Editing a nanobody against a cupin domain protein

The target is an (S)-ureidoglycine aminohydrolase cupin domain-containing protein from Novispirillaceae.

Target sequence: MSLPIDAVRPIDPAAVPAERFTAAPEKLAAGSGEQAVWNVFSDTTGQFHCGLWEGAVGTLRVAYTENELCVLLSGRIELADEAGAVRAFAAGDAFVIPAGFRGEWRTLEACRKIYAIFESASSSSPAAAAD

Starting nanobody, numbered sequentially along the chain: QVQLVESGGGLVQAGGSLRLSCVVSGSTSLIRAMGWYRQAPGKQRELVAAISSAGSTNYVDSVKGRFTISKDNAKKTVYLQMNSLKPEDTADYFCNLESYTPLNGDVWGQGTQVTVSS

The predicted pose of the binder on its target:
């Protein structure tokens, strides 16, 4: 089965409407928690997603069940693990957050990124860790 | 924005069945999981069942074999089929939608009451 060229999608905020979210109070350590996403593509299994994300200055408590490739387009962030060890990233950086990572996503300057997310089908407790 | 509307609760005799529905409205393209939680008077809210975007399911032990979570993506609806109901299943049942990290956005429904009489 061959897909047409129009199935190849640019990662472009003009291509889809923004979906806006505010972090749940228990996941928000600082700042407003305001975010936007432009999800350009989701595969038919629901395991692979990619698009653009924007986040305001602040700190989000995070617990990954998915693997995420991040490519920062603007802003500055830090990721902190549960022991408080920190890794910083800025515009032009790319990194992977593996499934199982827990800690904080600290947005130091309002941030935009390209993301690609993969969720394993074998995840056994998708909702419990979020609360 | 995104809203969750539950339905299907009510009064049922022990041993009976109910099917809860949770309809998602609004823009919701990046869902990690949806689930059902319950809260009995004086107790903390507990997870009952969850279904990931990939279709993986998880249940609290007390409902395994009796409850089934499922989804219909075309209708943007998640269901909880509750069979062999017991009085201890009496609670307010809440639908939850969890976004992928780092969005960290949770959406809750207003809940639907399930009462199981002996």
């Amino acid at each position: 089965m061959s897909l047409p060229i129009d199935a190849v999608r640019p990662i472009d905020p003009a291509a889809v409407p923004a979906e806006r979210f505010t972090a749940a109070p228990e996941k928000l350590a600082a700042g407003s928690g305001e975010q936007a996403v432009w999800n350009v593509f989701s595969d038919t299994t629901g395991q692979f997603h990619c698009g653009l994300w924007e986040g305001a200055v602040g700190t989000l408590r995070v617990a990954y069940t998915e693997n995420e490739l991040c490519v920062l387009l603007s802003g500055r962030i830090e990721l902190a693990d549960e022991a408080g060890a920190v890794r910083a990233f800025a515009a032009g950086d790319a990194f992977v957050i593996p499934a199982g990572f827990r800690g904080e996503w600290r947005t130091l300057e309002a941030c935009r990124k390209i993301y690609a997310i993969f969720e394993s089908a074998s995840s056994s407790s998708p909702a419990a860790a979020a609360d | 924005q995104v809203q969750l509307v539950e339905s299907g609760g009510g009064l049922v005799q022990a041993g009976g069945s109910l099917r809860l529905s949770c309809v998602v409205s609004g823009s919701t393209s990046l869902i990690r999981a949806m689930g059902w939680y319950r809260q009995a008077p004086g107790k903390q809210r507990e997870l009952v069942a969850a279904i990931s975007s990939a279709g993986s399911t998880n249940y609290v032990d007390s409902v395994k074999g009796r409850f089934t979570i499922s989804k219909d993506n075309a209708k943007k609806t998640v269901y909880l089929q509750m069979n062999s109901l017991k009085p201890e299943d009496t609670a307010d049942y809440f639908c939850n939608l969890e976004s992928y990290t780092p969005l960290n956005g949770d959406v809750w429904g207003q809940g639907t009451q399930v009462t199981v009489s002996s």

All structures and binding outcomes here are computed, and none is measured in an assay.

The first mutant is S27D+N58D+S99I. In the starting binder, S27 (CDR1), N58 (CDR2) and S99 (CDR3) only graze target E19, P126 and F21, respectively. Predicted affinity decreases, so the start remains the parent. I99 packs on target F21, but the pose shifts, D58 has no steady contact, and binder S29 loses its hydrogen bonds to target E19. An aspartate near that glutamate may be unfavorable.

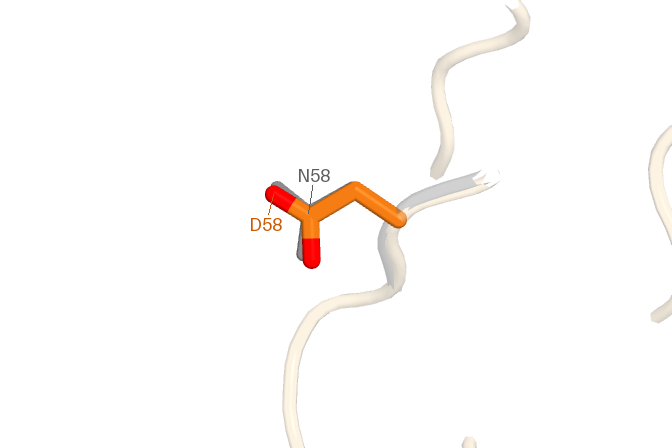
N58D with the old binder laid onto the new pose and no target residue close enough to draw; close-ups show old side chains gray, new ones orange and target residues blue. Throughout, dashed lines are the polar contacts of just the one model drawn; a bond that most other predictions lack is treated as absent in the text.

Next is I51S+T101A+P102Q. Binder I51 skims target P126. In CDR3, T101 packs on target V62 and Y64 and hydrogen-bonds to A63 and E66, while P102 sits loosely near target W53 and K113. This mutant comes out ahead in the prediction and becomes the parent. A101 keeps the Y64 packing and E66 backbone bond. Q102 packs on target W53 and W105 and hydrogen-bonds to K113 and Q35, so its longer, polar side chain plausibly fills a site that proline leaves open.

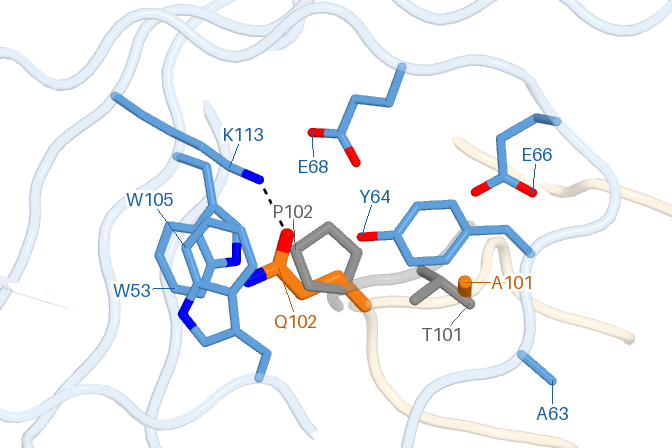
P102Q and T101A with target W53, Y64, E66, W105 and K113.

In L30V+A54L+Y100R, binder L30 starts out against target N39, H49 and Y115, and A54 lightly touches the loop around Q47. Y100 hydrogen-bonds to target H49 and packs on H49, E66 and I117. Predicted affinity decreases sharply. R100 keeps H49 and forms salt bridges with target E66 and E119 but loses I117, while V30 trades its partners for F21. The new charge pairs, and L54's added contacts, apparently cannot replace the lost packing.

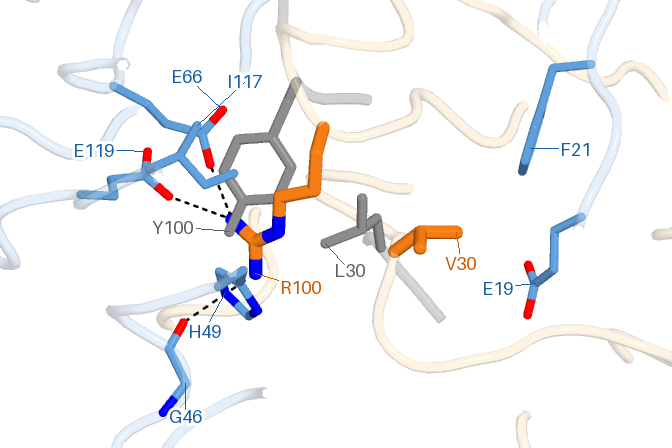
Y100R and L30V with target F21, H49, E66, I117 and E119.

R32F+A101R+N104M edits an arginine that forms a salt bridge with target E119, the alanine against target Y64, and an asparagine bonded to the backbone of target A24. The mutant is expected to be a much weaker binder. No reliable pose emerges, so lost charge pairing and crowding at position 101 are only possible explanations.

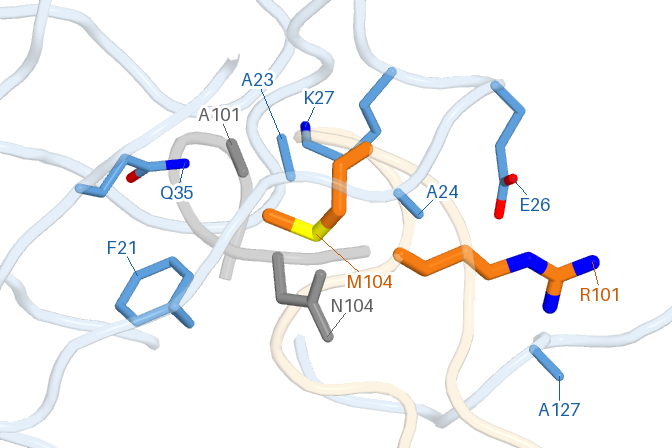
N104M and A101R laid onto the parent's pose, with target F21, A24, K27 and Q35.

L30Q+A54Y+Y100S replaces the two binder residues packed on target H49, along with the alanine near target Q47. It scores far below the parent, and the complex cannot be modelled with confidence. Polar glutamine and short serine probably give up much of the nonpolar contact around H49.

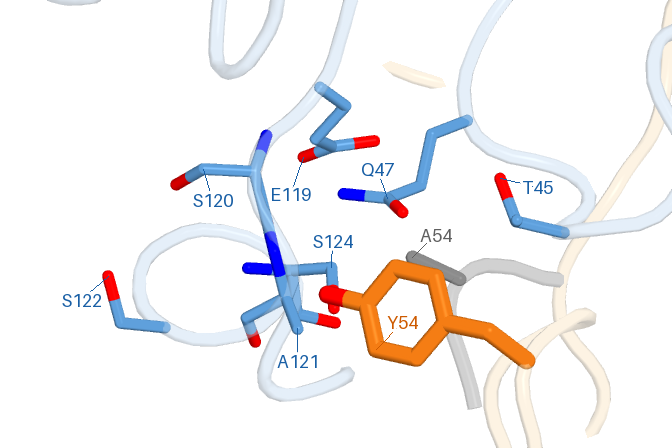
A54Y laid onto the parent's pose, with target T45, Q47, E119 and A121.

S51I+N58D+D106S restores isoleucine at 51. Binder S51 and N58 brush target P126, and D106 lies at the edge of the interface by target E26. Predicted affinity increases, and this is the new parent. D58 packs on P126, while framework Y37 and L47 engage target A128 and A127, although binder R32 loses its salt bridge. Removing an acid near E26 may ease repulsion. N58D also appears in the first mutant, so its own contribution is unclear.

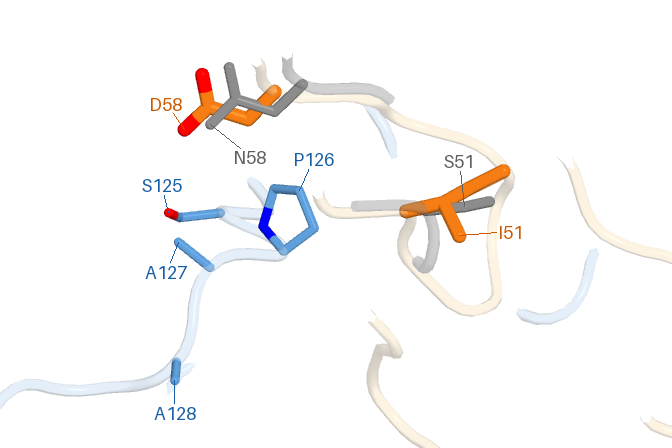
N58D and S51I with target S125, P126, A127 and A128.

In S52V+D58E+A101S, the first two old residues rest on target P126 and the third on Y64. The mutant comes out behind in the prediction. S101 adds a hydrogen bond to target E66 and E58 bonds to S125, but E58 leaves P126, and binder Y37 and E98 lose target A128. A looser hold on this C-terminal tail may outweigh the new bonds.

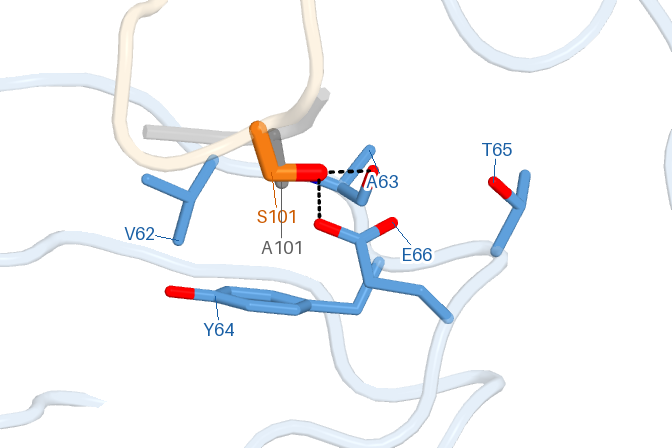
A101S with target V62, A63, Y64, T65 and E66.

S29L+Y100W+Q102P edits three hydrogen-bonding residues, whose target partners are E19 for S29, H49 for Y100, and Q35 and K113 for Q102. A much weaker binder is predicted. All of those bonds disappear: L29 hardly reaches E19, W100 only packs, and P102 rests on target Y64. Nonpolar bulk seems a poor substitute for these polar contacts.

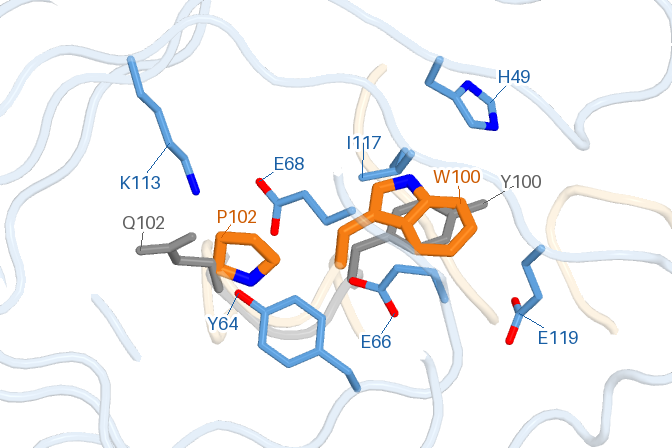
Q102P and Y100W with target H49, Y64, E66, K113 and I117.

A54I+S56Q+A101K enlarges two CDR2 residues that touch target A121, plus the alanine on target Y64. It scores well below the parent. I54 and Q56 add packing, and K101 forms a salt bridge with target E68, but it also sits close to the positive target K113. Binder Y100 loses its bond to target H49, which suggests that a long cation at 101 disturbs its neighbors.

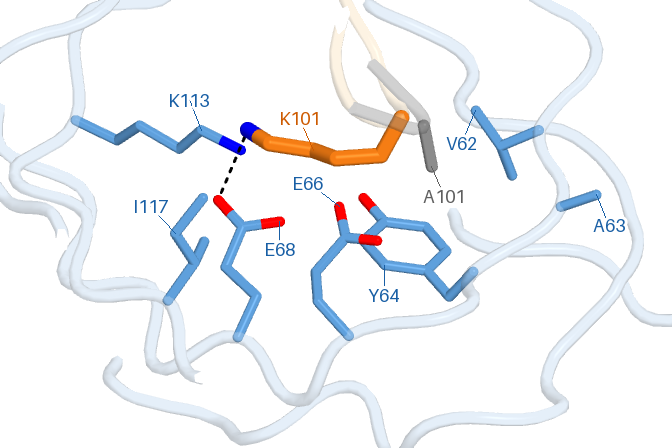
A101K with target Y64, E66, E68 and K113.

For R32Y+I51L+N104R, binder R32 begins packed on target E119 and bonded to the S125 backbone. I51 grazes target P126, and N104 contacts F21 and A24. Predicted affinity decreases greatly, and no dependable pose is found. Positions 32 and 104 have now changed together twice with this result, so either could be responsible.

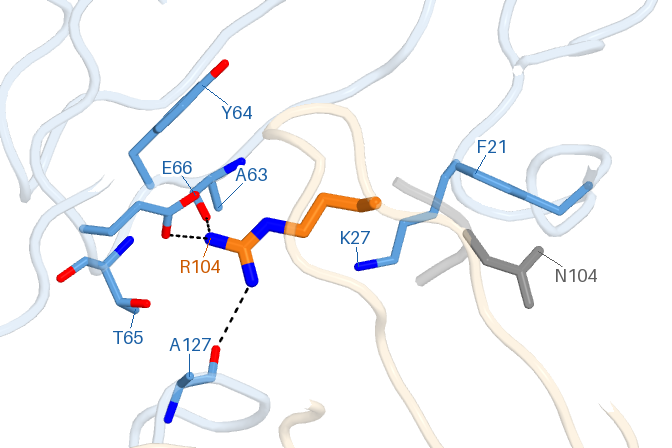
N104R with target F21, K27, Y64 and E66.

S29E+S52N+Y100R replaces the serine bonded to target E19, the serine on target P126 and the tyrosine at target H49. The prediction puts it far behind the parent, with no trustworthy placement on the target. E29 would face another acid, and R100 may again fail to supply tyrosine's packing.

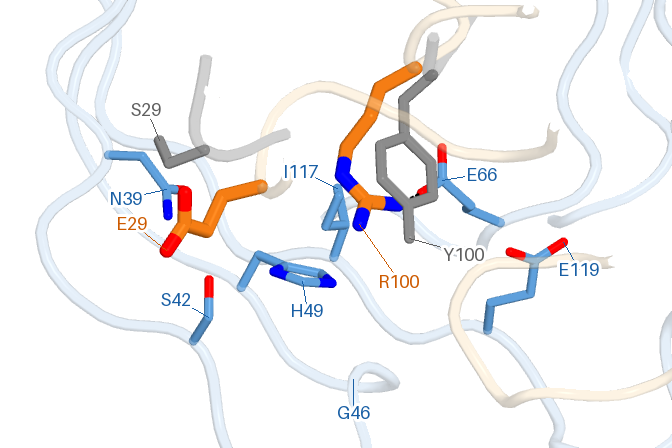
Y100R and S29E with target N39, H49, E66, I117 and E119.

In S52F+S53G+Y100L, binder S52 starts on target P126, S53 bonds to the target G46 backbone, and Y100 holds H49. This mutant is expected to bind much more weakly. L100 keeps target E66 and I117 but loses H49, G53 has no hydroxyl for G46, and F52 moves to S124 and S125. Binder Y37 and L47 lose their usual partners in the tail, so the cost is probably spread over several sites.

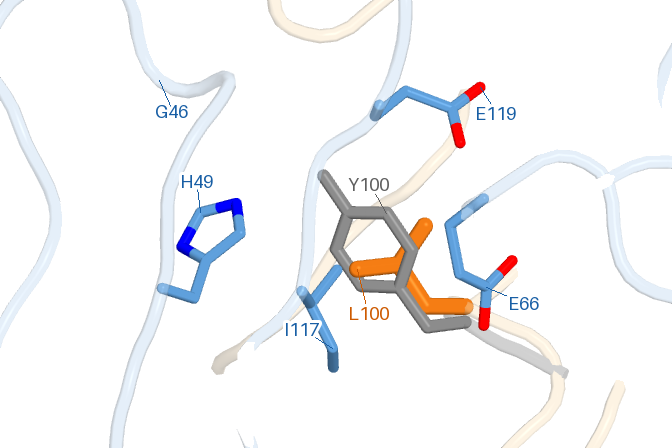
Y100L with target G46, H49, E66, I117 and E119.

S27D+R32T+Y100N edits binder residues that pack on target E19, E119 and H49, respectively. It scores far below the parent and yields no convincing complex. The shorter side chains at 32 and 100 may not reach their partners, and D27 again brings an acid toward E19.

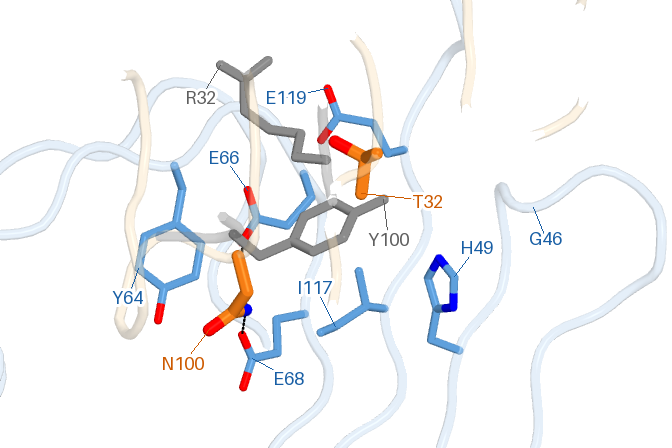
Y100N and R32T with target H49, E66, I117 and E119.

With T28S+I51F+S53L, binder T28 and I51 begin in faint contact with target E19 and P126, while S53 bonds to G46. Predicted affinity decreases. S28 and F51 remain peripheral, and L53 cannot make the hydrogen bond, a plausible cause of the decline. Packing on target A121 and A127 is also lost.

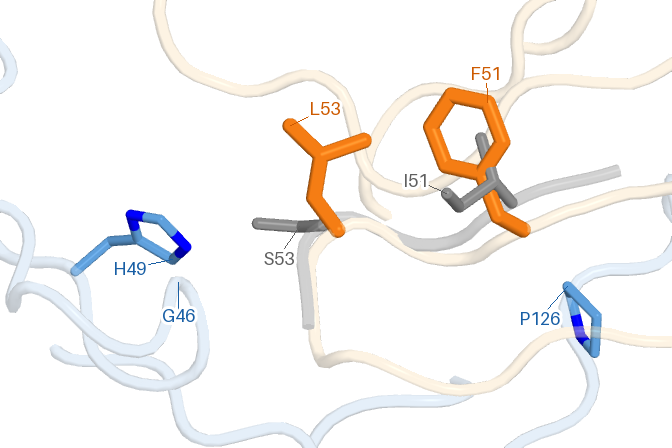
S53L and I51F with target G46, H49 and P126.

In S27G+S56T+G105L, binder S27 starts against target E19, S56 bonds to the target A121 backbone, and G105 in CDR3 just reaches target K27. The mutant is expected to be a stronger binder and replaces the parent. T56 preserves the A121 bond, G27 makes little contact, and L105 and framework V2 now pack on target F21. Covering that aromatic ring is a likely benefit, though binder S53 also gains a bond to target H49 and no edit is tested alone.

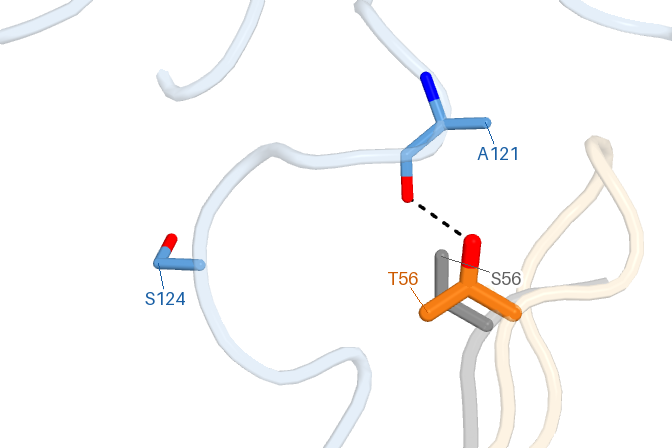
S56T with target A121 and S124.

This design is the best overall and scores far above the start, with a confidently predicted interface. It carries S27G+S56T+N58D+T101A+P102Q+G105L+D106S, with position 51 back at isoleucine.

Final nanobody: QVQLVESGGGLVQAGGSLRLSCVVSGGTSLIRAMGWYRQAPGKQRELVAAISSAGTTDYVDSVKGRFTISKDNAKKTVYLQMNSLKPEDTADYFCNLESYAQLNLSVWGQGTQVTVSS

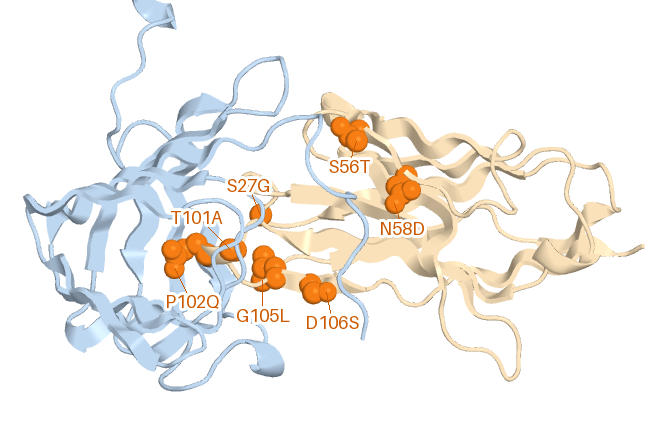
The whole final complex, with the target pale blue, the binder pale orange and side chains that differ from the start as orange spheres.

The predictions favor a binder anchored by CDR3, although the grouped edits leave each position's share uncertain. Tyrosine at 100 combines a hydrogen bond to target H49 with packing on E66, I117 and E119, and every mutant that replaces it falls far behind. Position 101 suits a small alanine against target Y64, and 102 a glutamine that reaches W53, W105 and K113. Leucines at 103 and 105 cover target F21, with N104 between them bonded to the target backbone.

In CDR1, the predictions favor serine at 29 for target E19, leucine at 30 for V37, H49 and Y115, and arginine at 32 beside E119. In CDR2, they favor small hydroxyl side chains at 53 and 56 for the target G46 and A121 backbones. Binder D58, Y37 and L47 hold the target's tail from P126 to A128.

The changes to avoid, by these predictions, are acids near target E19, long cations at binder 101, bulky residues at 52 to 54, and replacements of binder R32, Y100 or N104. Here, new salt bridges do not make up for disrupted packing and hydrogen bonds.